# Mutations at the interface of a nanobody and a bacterial Se/S carrier-like protein

The starting design is a 119-residue nanobody modelled against a bacterial protein annotated as containing a putative Se/S carrier protein-like domain. All structures and binding effects here are computed, and only experiments could confirm them.

Target: MPEIIMPEDIKIDPQALELYLIFHSIHNVMLAEELLLDADIQVDMIPVPRELSSDCGMSLACRLSDLDKIRVNLGKVTFTSEVMIYRCKKGDAKCAGDFQLLLTV

Starting nanobody: EVQLLESGGGLVQPGGSLRLSCAASGRTDGIVLMAWFRQAPGKERELVSEIFSVGTTDYADSVKGRFTISRDNSKNTLYLQMNSLKPEDTAVYYCNANVVEDDPLVEYWGQGTLVTVSS

Backbone model:
């Protein structure tokens, strides 16, 4: 079928952590990390990016490919405050571009 | 192992409307993100609109308020409702999907459907 205009030079980096989970308490960060690790989801605990605000200063970074799994697993518990999931829109390694809010759990 | 087939392009006068469809088939349960891109003659391909599996949408500034992206999950079909069309919207429109398979995301493209906006 049609493969005439395939930008094969644009591939998703499997190591790219494009999702940022933002919390209002360190307790919720730790709970979410445990849930995601128990579900075999790659998660990295990192300082909250400068462009985003947080009460606790720490955030979780995850892969875009895990978005549906993240939503399902975080939905298994009630967090004490909302959890916001952002995507970095510019594929910059430091993600110095735009952050887009995808959903709140 | 996902196939994308666009339809709905055609010739329309300025101010008119068109609705593009993109039927996705194959292993579609891993789609995380679908999008419409367009490429006008002599220009680079640009993102028009995208919709995430969780429902969040986004639009290029040039089409905000005129175009609406949506997806019917029961039919695995992506739509782009294009209203108030302008000559500068003339382009080949491409359906795009990012899909989780056994590895990282795999990107799929359709063949494109031509939209011509002219008097």
């Amino acid at each position: 079928m049609p493969e005439i205009i395939m930008p094969e030079d644009i591939k998703i980096d499997p190591q790219a952590l494009e999702l940022y989970l933002i919390f209002h308490s360190i307790h919720n960060v730790m709970l979410a990390e445990e849930l995601l690790l128990d579900a075999d989801i790659q998660v990295d605990m990192i300082p909250v990016p400068r462009e985003l605000s947080s009460d606790c200063g720490m955030s979780l970074a995850c892969r875009l490919s895990d978005l549906d799994k993240i939503r399902v697993n975080l939905g298994k518990v009630t967090f004490t405050s909302e959890v916001m999931i952002y995507r970095c829109k510019k594929g910059d390694a430091k993600c110095a571009g735009d952050f887009q809010l995808l959903l709140t759990v | 192992e996902v196939q994308l087939l666009e339809s709905g392009g055609g010739l329309v006068q300025p101010g008119g409307s068109l609705r593009l469809s993109c039927a996705a088939s194959g292993r579609t349960d891993g789609i995380v993100l679908m999008a419409w891109f367009r490429q006008a003659p002599g220009k680079e391909r640009e993102l028009v609109s995208e919709i995430f599996s969780v429902g969040t949408t986004d639009y290029a500034d040039s089409v905000k308020g005129r175009f609406t992206i949506s997806r019917d999950n029961s039919k695995n079909t992506l739509y782009l409702q294009m209203n108030s069309l302008k000559p500068e919207d003339t382009a080949v429109y491409y359906c795009n999907a990012n899909v989780v398979e056994d590895d990282p995301l795999v990107e799929y493209w359709g063949q494109g459907t031509l939209v011509t906006v002219s008097s």

Residues are numbered sequentially along each chain, without an antibody numbering scheme. The binder's CDR2 loop supplies most of the initial contacts. Its Phe52 rests against target Leu64, Arg87 and Leu102, Val54 meets target Leu67, and Ser53 hydrogen-bonds to target Asp68. Binder Thr56 lies on target Leu102 and hydrogen-bonds to its backbone, while binder Asp58 touches target Gln100 and forms a salt bridge with target Lys89. From the other loops, Val32, Val100 and Leu105 cover the target's helical Leu64 and Ser65.

Every mutation is in the binder. Each mutant is compared with the template, the best design up to that point.

## Phe52→Leu + Pro104→Glu

This pair is predicted to be harmful. The aromatic ring at binder position 52 spans target Leu64, Arg87 and Leu102, and leucine may be too small to do the same. Pro104 has no consistent target contact, although it could stiffen CDR3. The mutant has no reliable placement on the target, and the starting design remains the template.

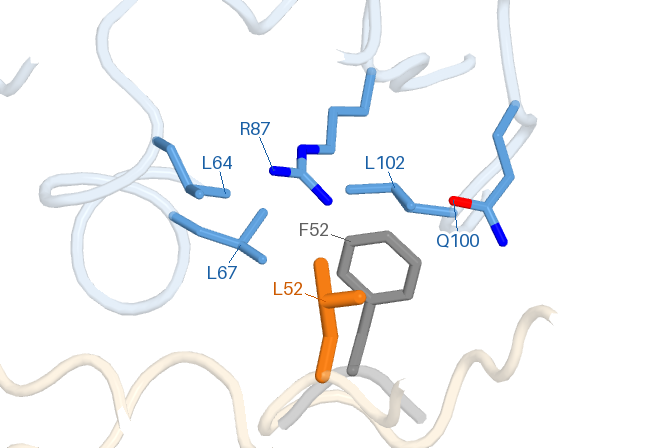
Phe52→Leu is shown with the old side chain in gray, the new one in orange, and target Leu64, Arg87 and Leu102 in blue. The close-ups each come from a single predicted structure, whose polar contacts are dashed; the discussion ignores those that don't recur across predictions.

## Val32→Leu + Glu50→Gln + Thr56→Val

The calculation favors this mutant. Binder Leu32 keeps valine's contact with target Leu64 and also reaches Leu67. Binder Val56 gives up threonine's hydrogen bond to the backbone of target Leu102 and lies against both Gln100 and Leu102. The now neutral position 50 still grazes target Arg87, but no longer Gln100.

The binder also shifts: its Arg45 meets target Ile4, its Val54 reaches target Leu102, and its Asp58 hydrogen-bonds to target Gln100. Broader nonpolar packing plausibly outweighs the lost backbone bond, though no single mutation can be credited. This mutant becomes the template.

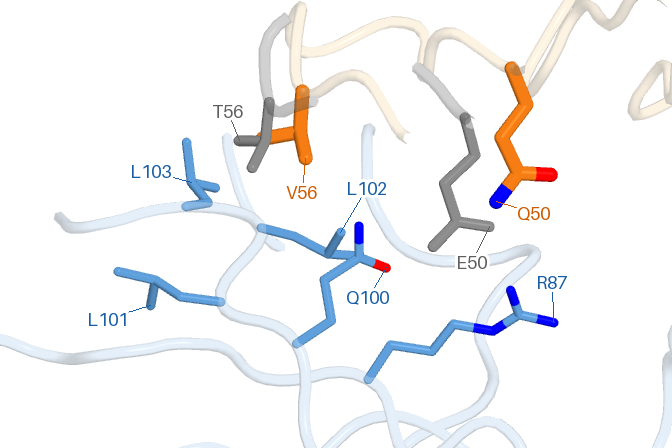
Thr56→Val and Glu50→Gln are shown with target Arg87, Gln100 and Leu102.

## Leu33→Phe + Pro104→Val

A large loss is predicted. In the new template, binder Pro104 sits against target Pro14, while binder Leu33 only brushes target Ile12. Valine removes proline's backbone constraint, and phenylalanine adds bulk to CDR1. Either could explain why the mutant cannot be placed with confidence.

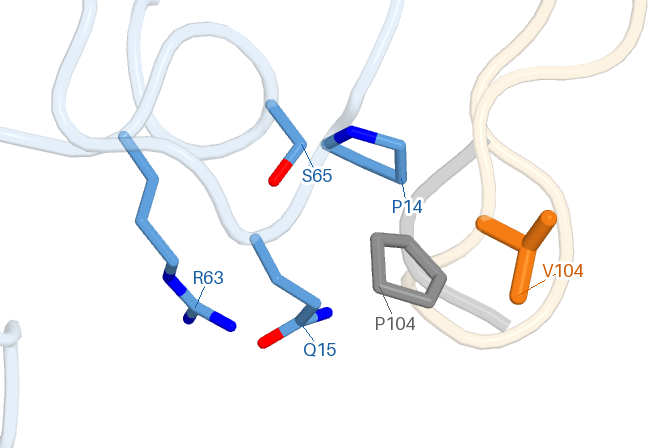
Pro104→Val is shown with target Pro14, Gln15, Arg63 and Ser65.

## Phe52→Val + Ser53→Tyr + Pro104→Val

These mutations are expected to hurt badly, and no dependable binding arrangement emerges. Valine offers less surface than Phe52 for covering target Leu102. Tyrosine keeps a hydroxyl at binder position 53, but probably holds it too far out to reproduce serine's bond to target Asp68. The proline that meets target Pro14 is also removed.

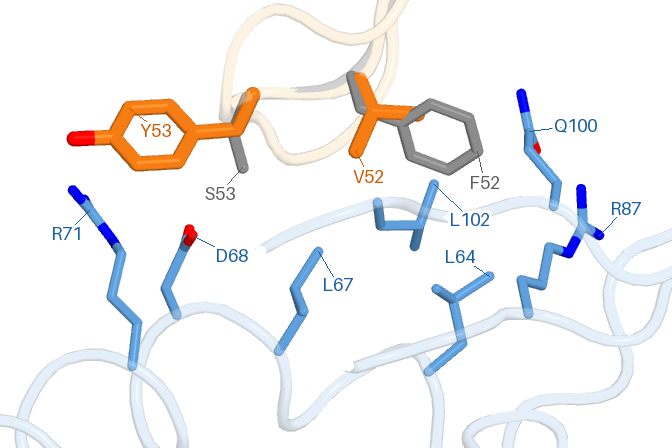
Phe52→Val and Ser53→Tyr, laid onto the template's pose, are shown with target Asp68, Arg87 and Leu102.

## Leu32→Val + Asn98→Gln

Although chemically conservative, the pair is computed to be strongly unfavorable. Restoring valine at binder position 32 probably gives up the reach to target Leu67, and glutamine lengthens a side chain that already touches target Ile12. The mutant's position is uncertain. Since the starting design does settle on the target with Val32, that residue alone may not account for this.

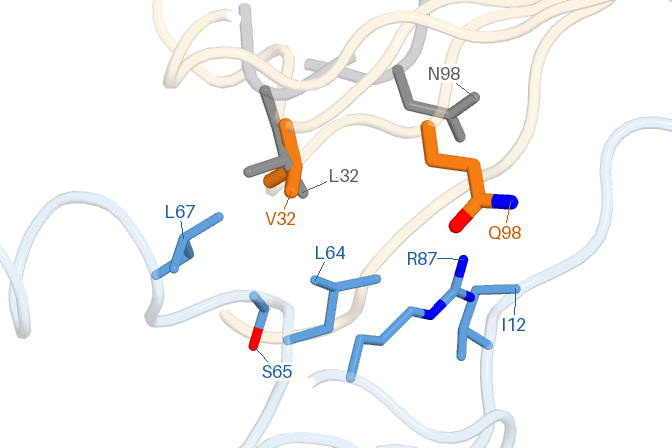
Leu32→Val and Asn98→Gln are shown with target Ile12, Leu64 and Leu67.

## Leu32→Thr + Asp58→Asn + Leu105→Tyr

The calculation strongly disfavors this combination and finds no convincing fit. Threonine puts a shorter, polar side chain beside target Leu64 and Leu67. Tyrosine may crowd the spot where binder Leu105 meets target Ile12 and Ser65. Asparagine removes the charge at binder position 58, but could in principle still hydrogen-bond to target Gln100.

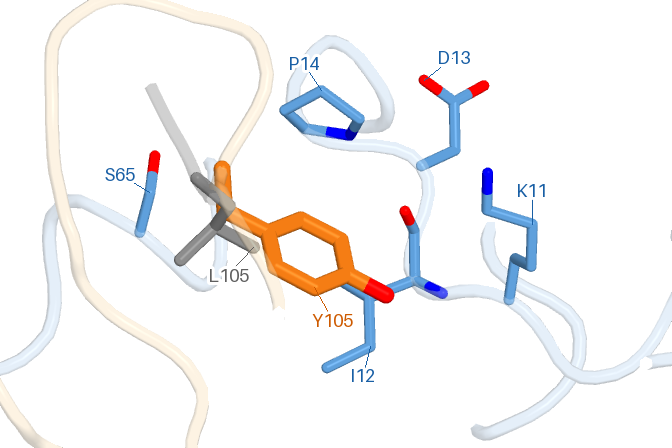
Leu105→Tyr, superimposed on the template's pose, is shown with target Ile12, Pro14 and Ser65.

## Leu33→Trp + Ser53→Phe

Adding these aromatic residues is predicted to be very harmful. Phenylalanine cannot make the side-chain hydrogen bond that binder Ser53 donates to target Asp68, and tryptophan is far larger than the leucine that skims target Ile12. A lost polar partner and crowding are both plausible causes, but the modelled complex is too uncertain to distinguish them.

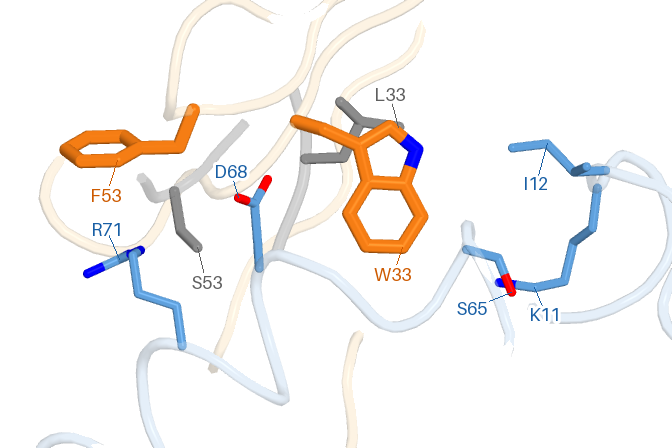
Ser53→Phe and Leu33→Trp are shown with target Ile12, Asp68 and Arg71.

## Val54→Pro + Val100→Glu + Leu105→Ala

The predicted loss is large, with no trustworthy pose. All the replaced residues make nonpolar contacts in the template: binder Val54 with target Leu67, Leu102 and Leu103, Val100 with target Ser65, and Leu105 with target Ile12 and Ser65. Proline may distort CDR2, glutamate brings a charge that is costly to bury, and alanine removes most of leucine's packing surface.

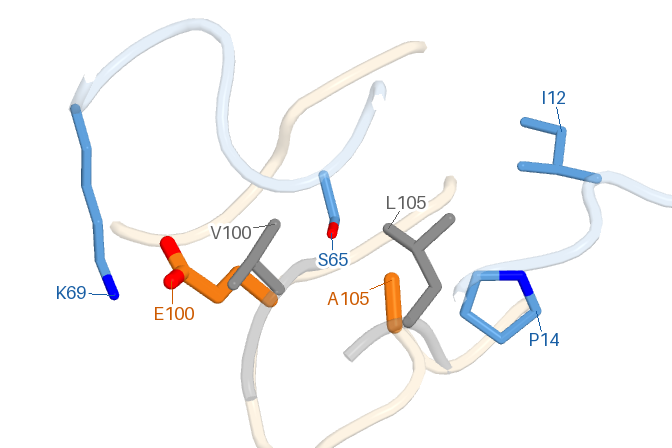
Leu105→Ala and Val100→Glu, laid onto the template's pose, are shown with target Ile12, Pro14 and Ser65.

## Ser53→Asp + Pro104→Leu + Leu105→Ile

This set is computed to be highly unfavorable. Aspartate replaces the hydrogen-bond donor facing target Asp68 with a like charge, which should repel it. The CDR3 mutations stay nonpolar but may reshape the stretch lying along target Ile12, Pro14 and Ser65. Without a well-defined complex, these explanations remain inferences.

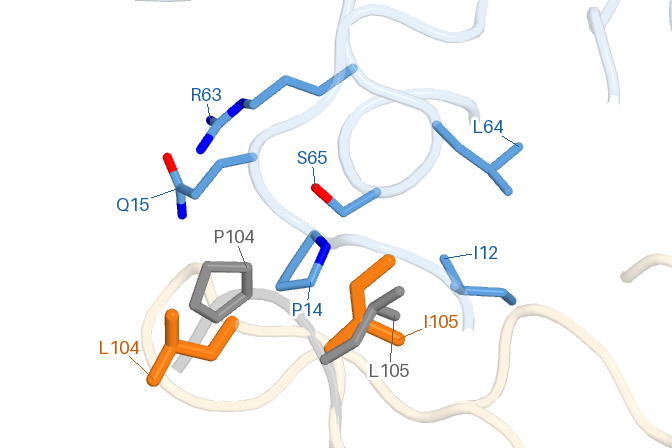
Leu105→Ile and Pro104→Leu, overlaid on the template's pose, are shown with target Ile12, Pro14 and Ser65.

## Leu33→Met + Val54→Phe

These substitutions are expected to hurt considerably, leaving the binder's placement unresolved. Binder Val54 nestles among target Leu67, Leu102 and Leu103, where a phenyl ring suits the chemistry but may exceed the space. The slight contact of binder Leu33 with target Ile12 says little about methionine's effect.

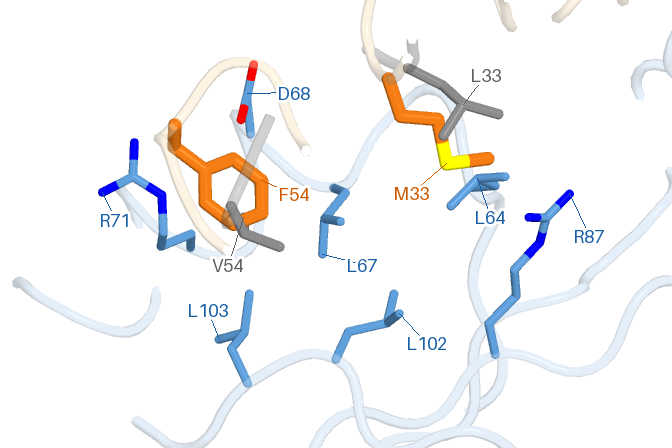
Val54→Phe and Leu33→Met are shown with target Leu67, Leu102 and Leu103.

## Val54→Ile + Asp58→Asn + Val106→Tyr

The mutant is strongly disfavored by the calculation and lacks a reliable pose. Isoleucine adds only a carbon beside target Leu67, Leu102 and Leu103, asparagine neutralizes the partner of target Gln100, and binder Val106 has no persistent target contact. The template's contacts do not readily explain so large an effect.

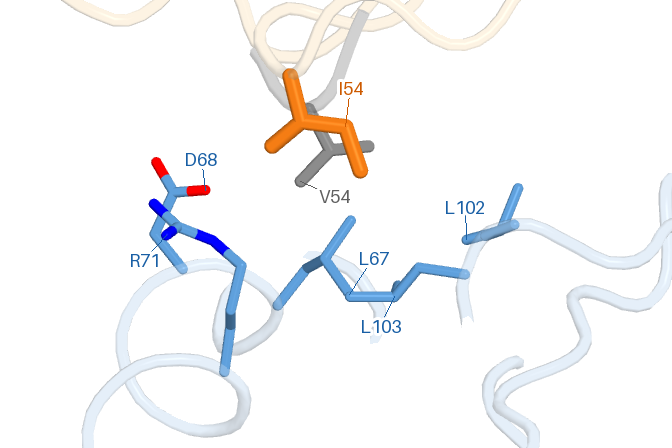
Val54→Ile is shown with target Leu67, Leu102 and Leu103.

## Leu33→Phe + Asn98→Phe

A steep loss is predicted for this pair. Both binder positions border target Ile12, Asn98 closely and Leu33 marginally. An isoleucine can pack well against aromatic rings, but there may be no room for them here, and the mutant finds no clear seat on the target.

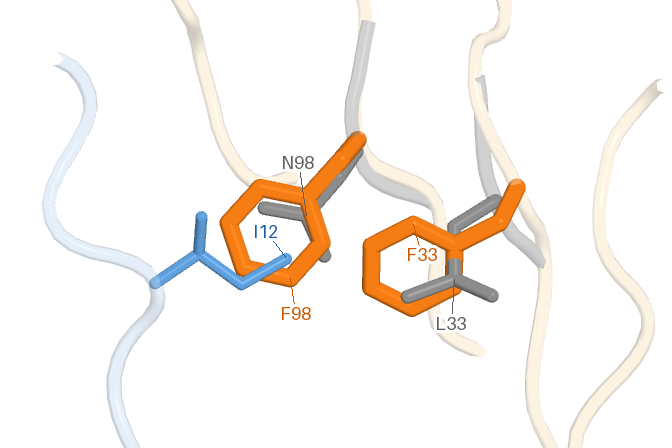
Asn98→Phe and Leu33→Phe, laid onto the template's pose, are shown with target Ile12.

## Asn98→Pro + Glu107→Asn

The changes are predicted to be severely harmful, and the resulting pose is unreliable. Proline replaces the binder residue that rests on target Ile12 and removes a backbone hydrogen-bond donor, possibly disturbing the base of CDR3. Binder Glu107 only skims target Met6 and Lys11, though neutralizing it could weaken an attraction to the lysine.

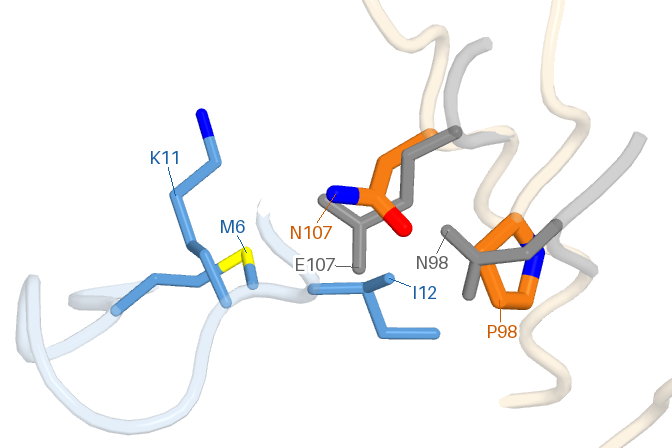
Glu107→Asn and Asn98→Pro, superimposed on the template's pose, are shown with target Met6, Lys11 and Ile12.

## Gly30→Asn + Val54→Ile + Asp58→Asn

This combination is also computed to be very unfavorable, with no credible placement. Binder Gly30 makes no lasting target contact, but may give CDR1 useful flexibility. Ile54 and Asn58 have now fared poorly together alongside different third mutations. That casts suspicion on the pair without showing whether the leucine contacts or the bond to target Gln100 suffer.

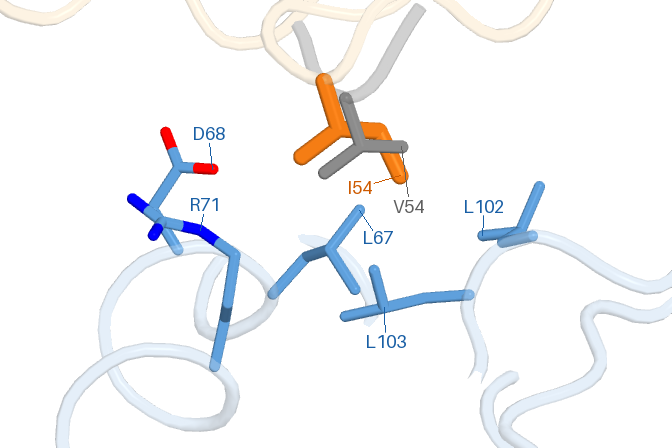
Val54→Ile is shown near target Leu67, Asp68, Leu102 and Leu103.

## Leu32→Phe + Ser53→Asp + Asp58→Glu

These mutations are expected to hurt greatly. Binder Asp53 again sets a negative charge opposite target Asp68. Phenylalanine may overfill the space at target Leu64 and Leu67, and the longer glutamate may misalign the hydrogen bond to target Gln100. The mutant's orientation is too doubtful to test these ideas, and the template stands.

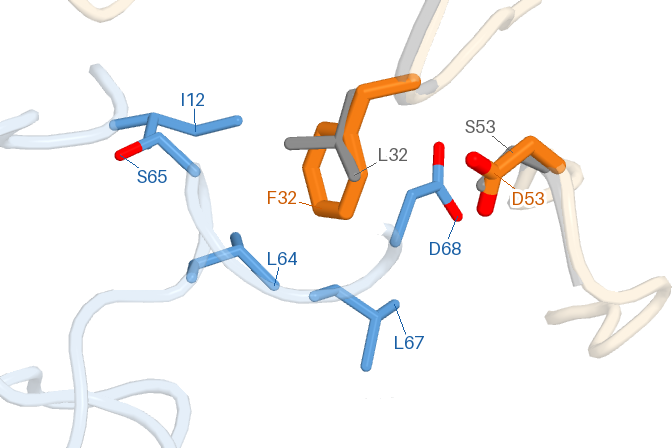
Leu32→Phe and Ser53→Asp, overlaid on the template's pose, are shown with target Leu64, Leu67 and Asp68.

## Phe52→Tyr + Asp58→Asn

This pair gives a predicted gain. In the template, binder Phe52 rests only on target Leu102. Tyrosine keeps that contact, lies against target Arg87 and hydrogen-bonds to it, as suits a ring with a polar tip at a site that is part hydrocarbon and part charged. Binder Asn58 preserves the hydrogen bond to target Gln100, so that bond needs no charge.

The new contacts point to tyrosine, although neither mutation is tested alone. Asn58 is evidently acceptable in this setting, despite its presence in earlier disfavored mutants. This mutant becomes the template.

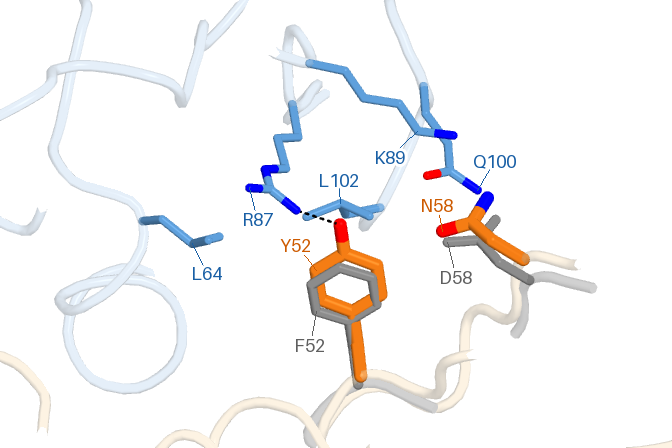
Phe52→Tyr and Asp58→Asn are shown with target Arg87, Gln100 and Leu102.

## Gln50→Glu + Tyr52→Phe + Val54→Ile

The predicted loss is large, even though several contacts appear. Binder Glu50 forms a salt bridge with target Arg87, which glutamine only grazes. Binder Ile54 adds target Leu103 to the contacts with Leu67 and Leu102, and Phe52 touches target Leu64 as well as Arg87 and Leu102.

However, tyrosine's hydrogen bond to Arg87 disappears, and binder Val56 loses contact with target Gln100. These losses may matter more than the additions, but the contacts alone do not explain the size of the effect. The template is unchanged.

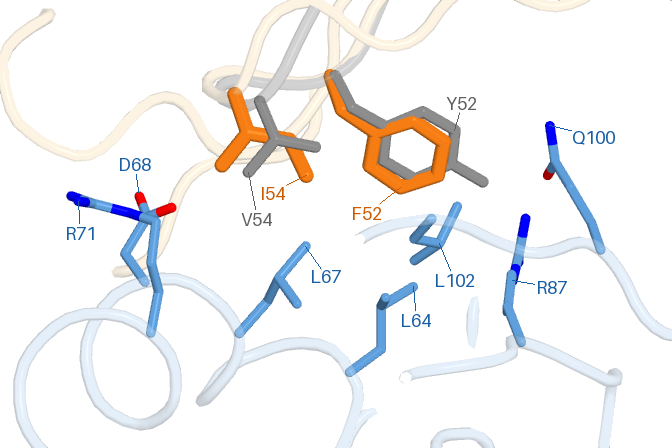
Tyr52→Phe and Val54→Ile are shown with target Leu64, Leu67, Arg87 and Leu102.

## The resulting design

The best design carries Val32→Leu + Glu50→Gln + Phe52→Tyr + Thr56→Val + Asp58→Asn. The calculation favors it over the starting design by a wide margin, with moderate confidence in the modelled interface.

Final nanobody: EVQLLESGGGLVQPGGSLRLSCAASGRTDGILLMAWFRQAPGKERELVSQIYSVGVTNYADSVKGRFTISRDNSKNTLYLQMNSLKPEDTAVYYCNANVVEDDPLVEYWGQGTLVTVSS

Beyond the loops, the binder's framework holds the target's N-terminal segment. Binder Gln39 meets target Ile4, Trp109 meets Met6, Glu44 meets Pro7, and Phe37 meets Ile10. Binder Arg45 lies along target Met6 and Pro7 and hydrogen-bonds to the Pro7 backbone.

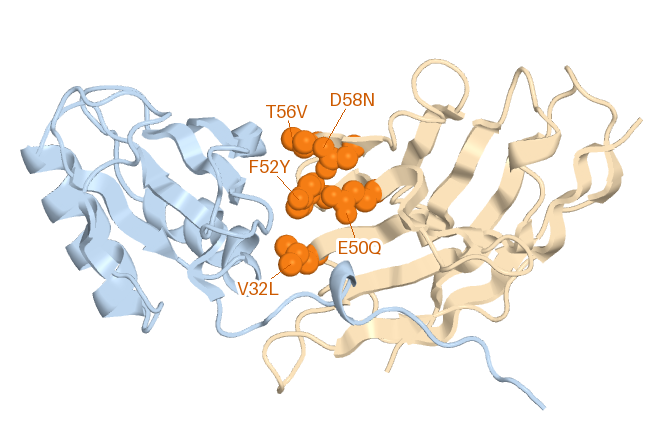
The whole final complex is shown with the target in pale blue, the binder in pale orange, and side chains that differ from the start as orange spheres.

## What the target asks of a binder

The predictions favor moderately sized aliphatic side chains over the target's Leu64, Leu67 and Leu102, supplied by binder Leu32, Val54 and Val56. Around that patch they favor well-matched neutral hydrogen-bonding groups: Tyr52 for target Arg87, the small Ser53 for target Asp68, and Asn58 for target Gln100. Glutamine at binder position 50 is part of the favored combination.

In CDR3, the predictions favor keeping Asn98, Val100, Pro104 and Leu105 against target Ile12, Pro14 and Ser65. The framework contacts with the target's N-terminal segment are also part of the interface, but are not probed by mutation.

The disfavored mutants include those with bulky or acidic residues at binder position 53, smaller side chains at 52, or any tested replacement of Leu32, Leu33, Val54 or the CDR3 contact residues. Because every mutant combines mutations, these cautions apply most firmly to the combinations. An added salt bridge or a broader set of contacts does not by itself ensure better predicted binding.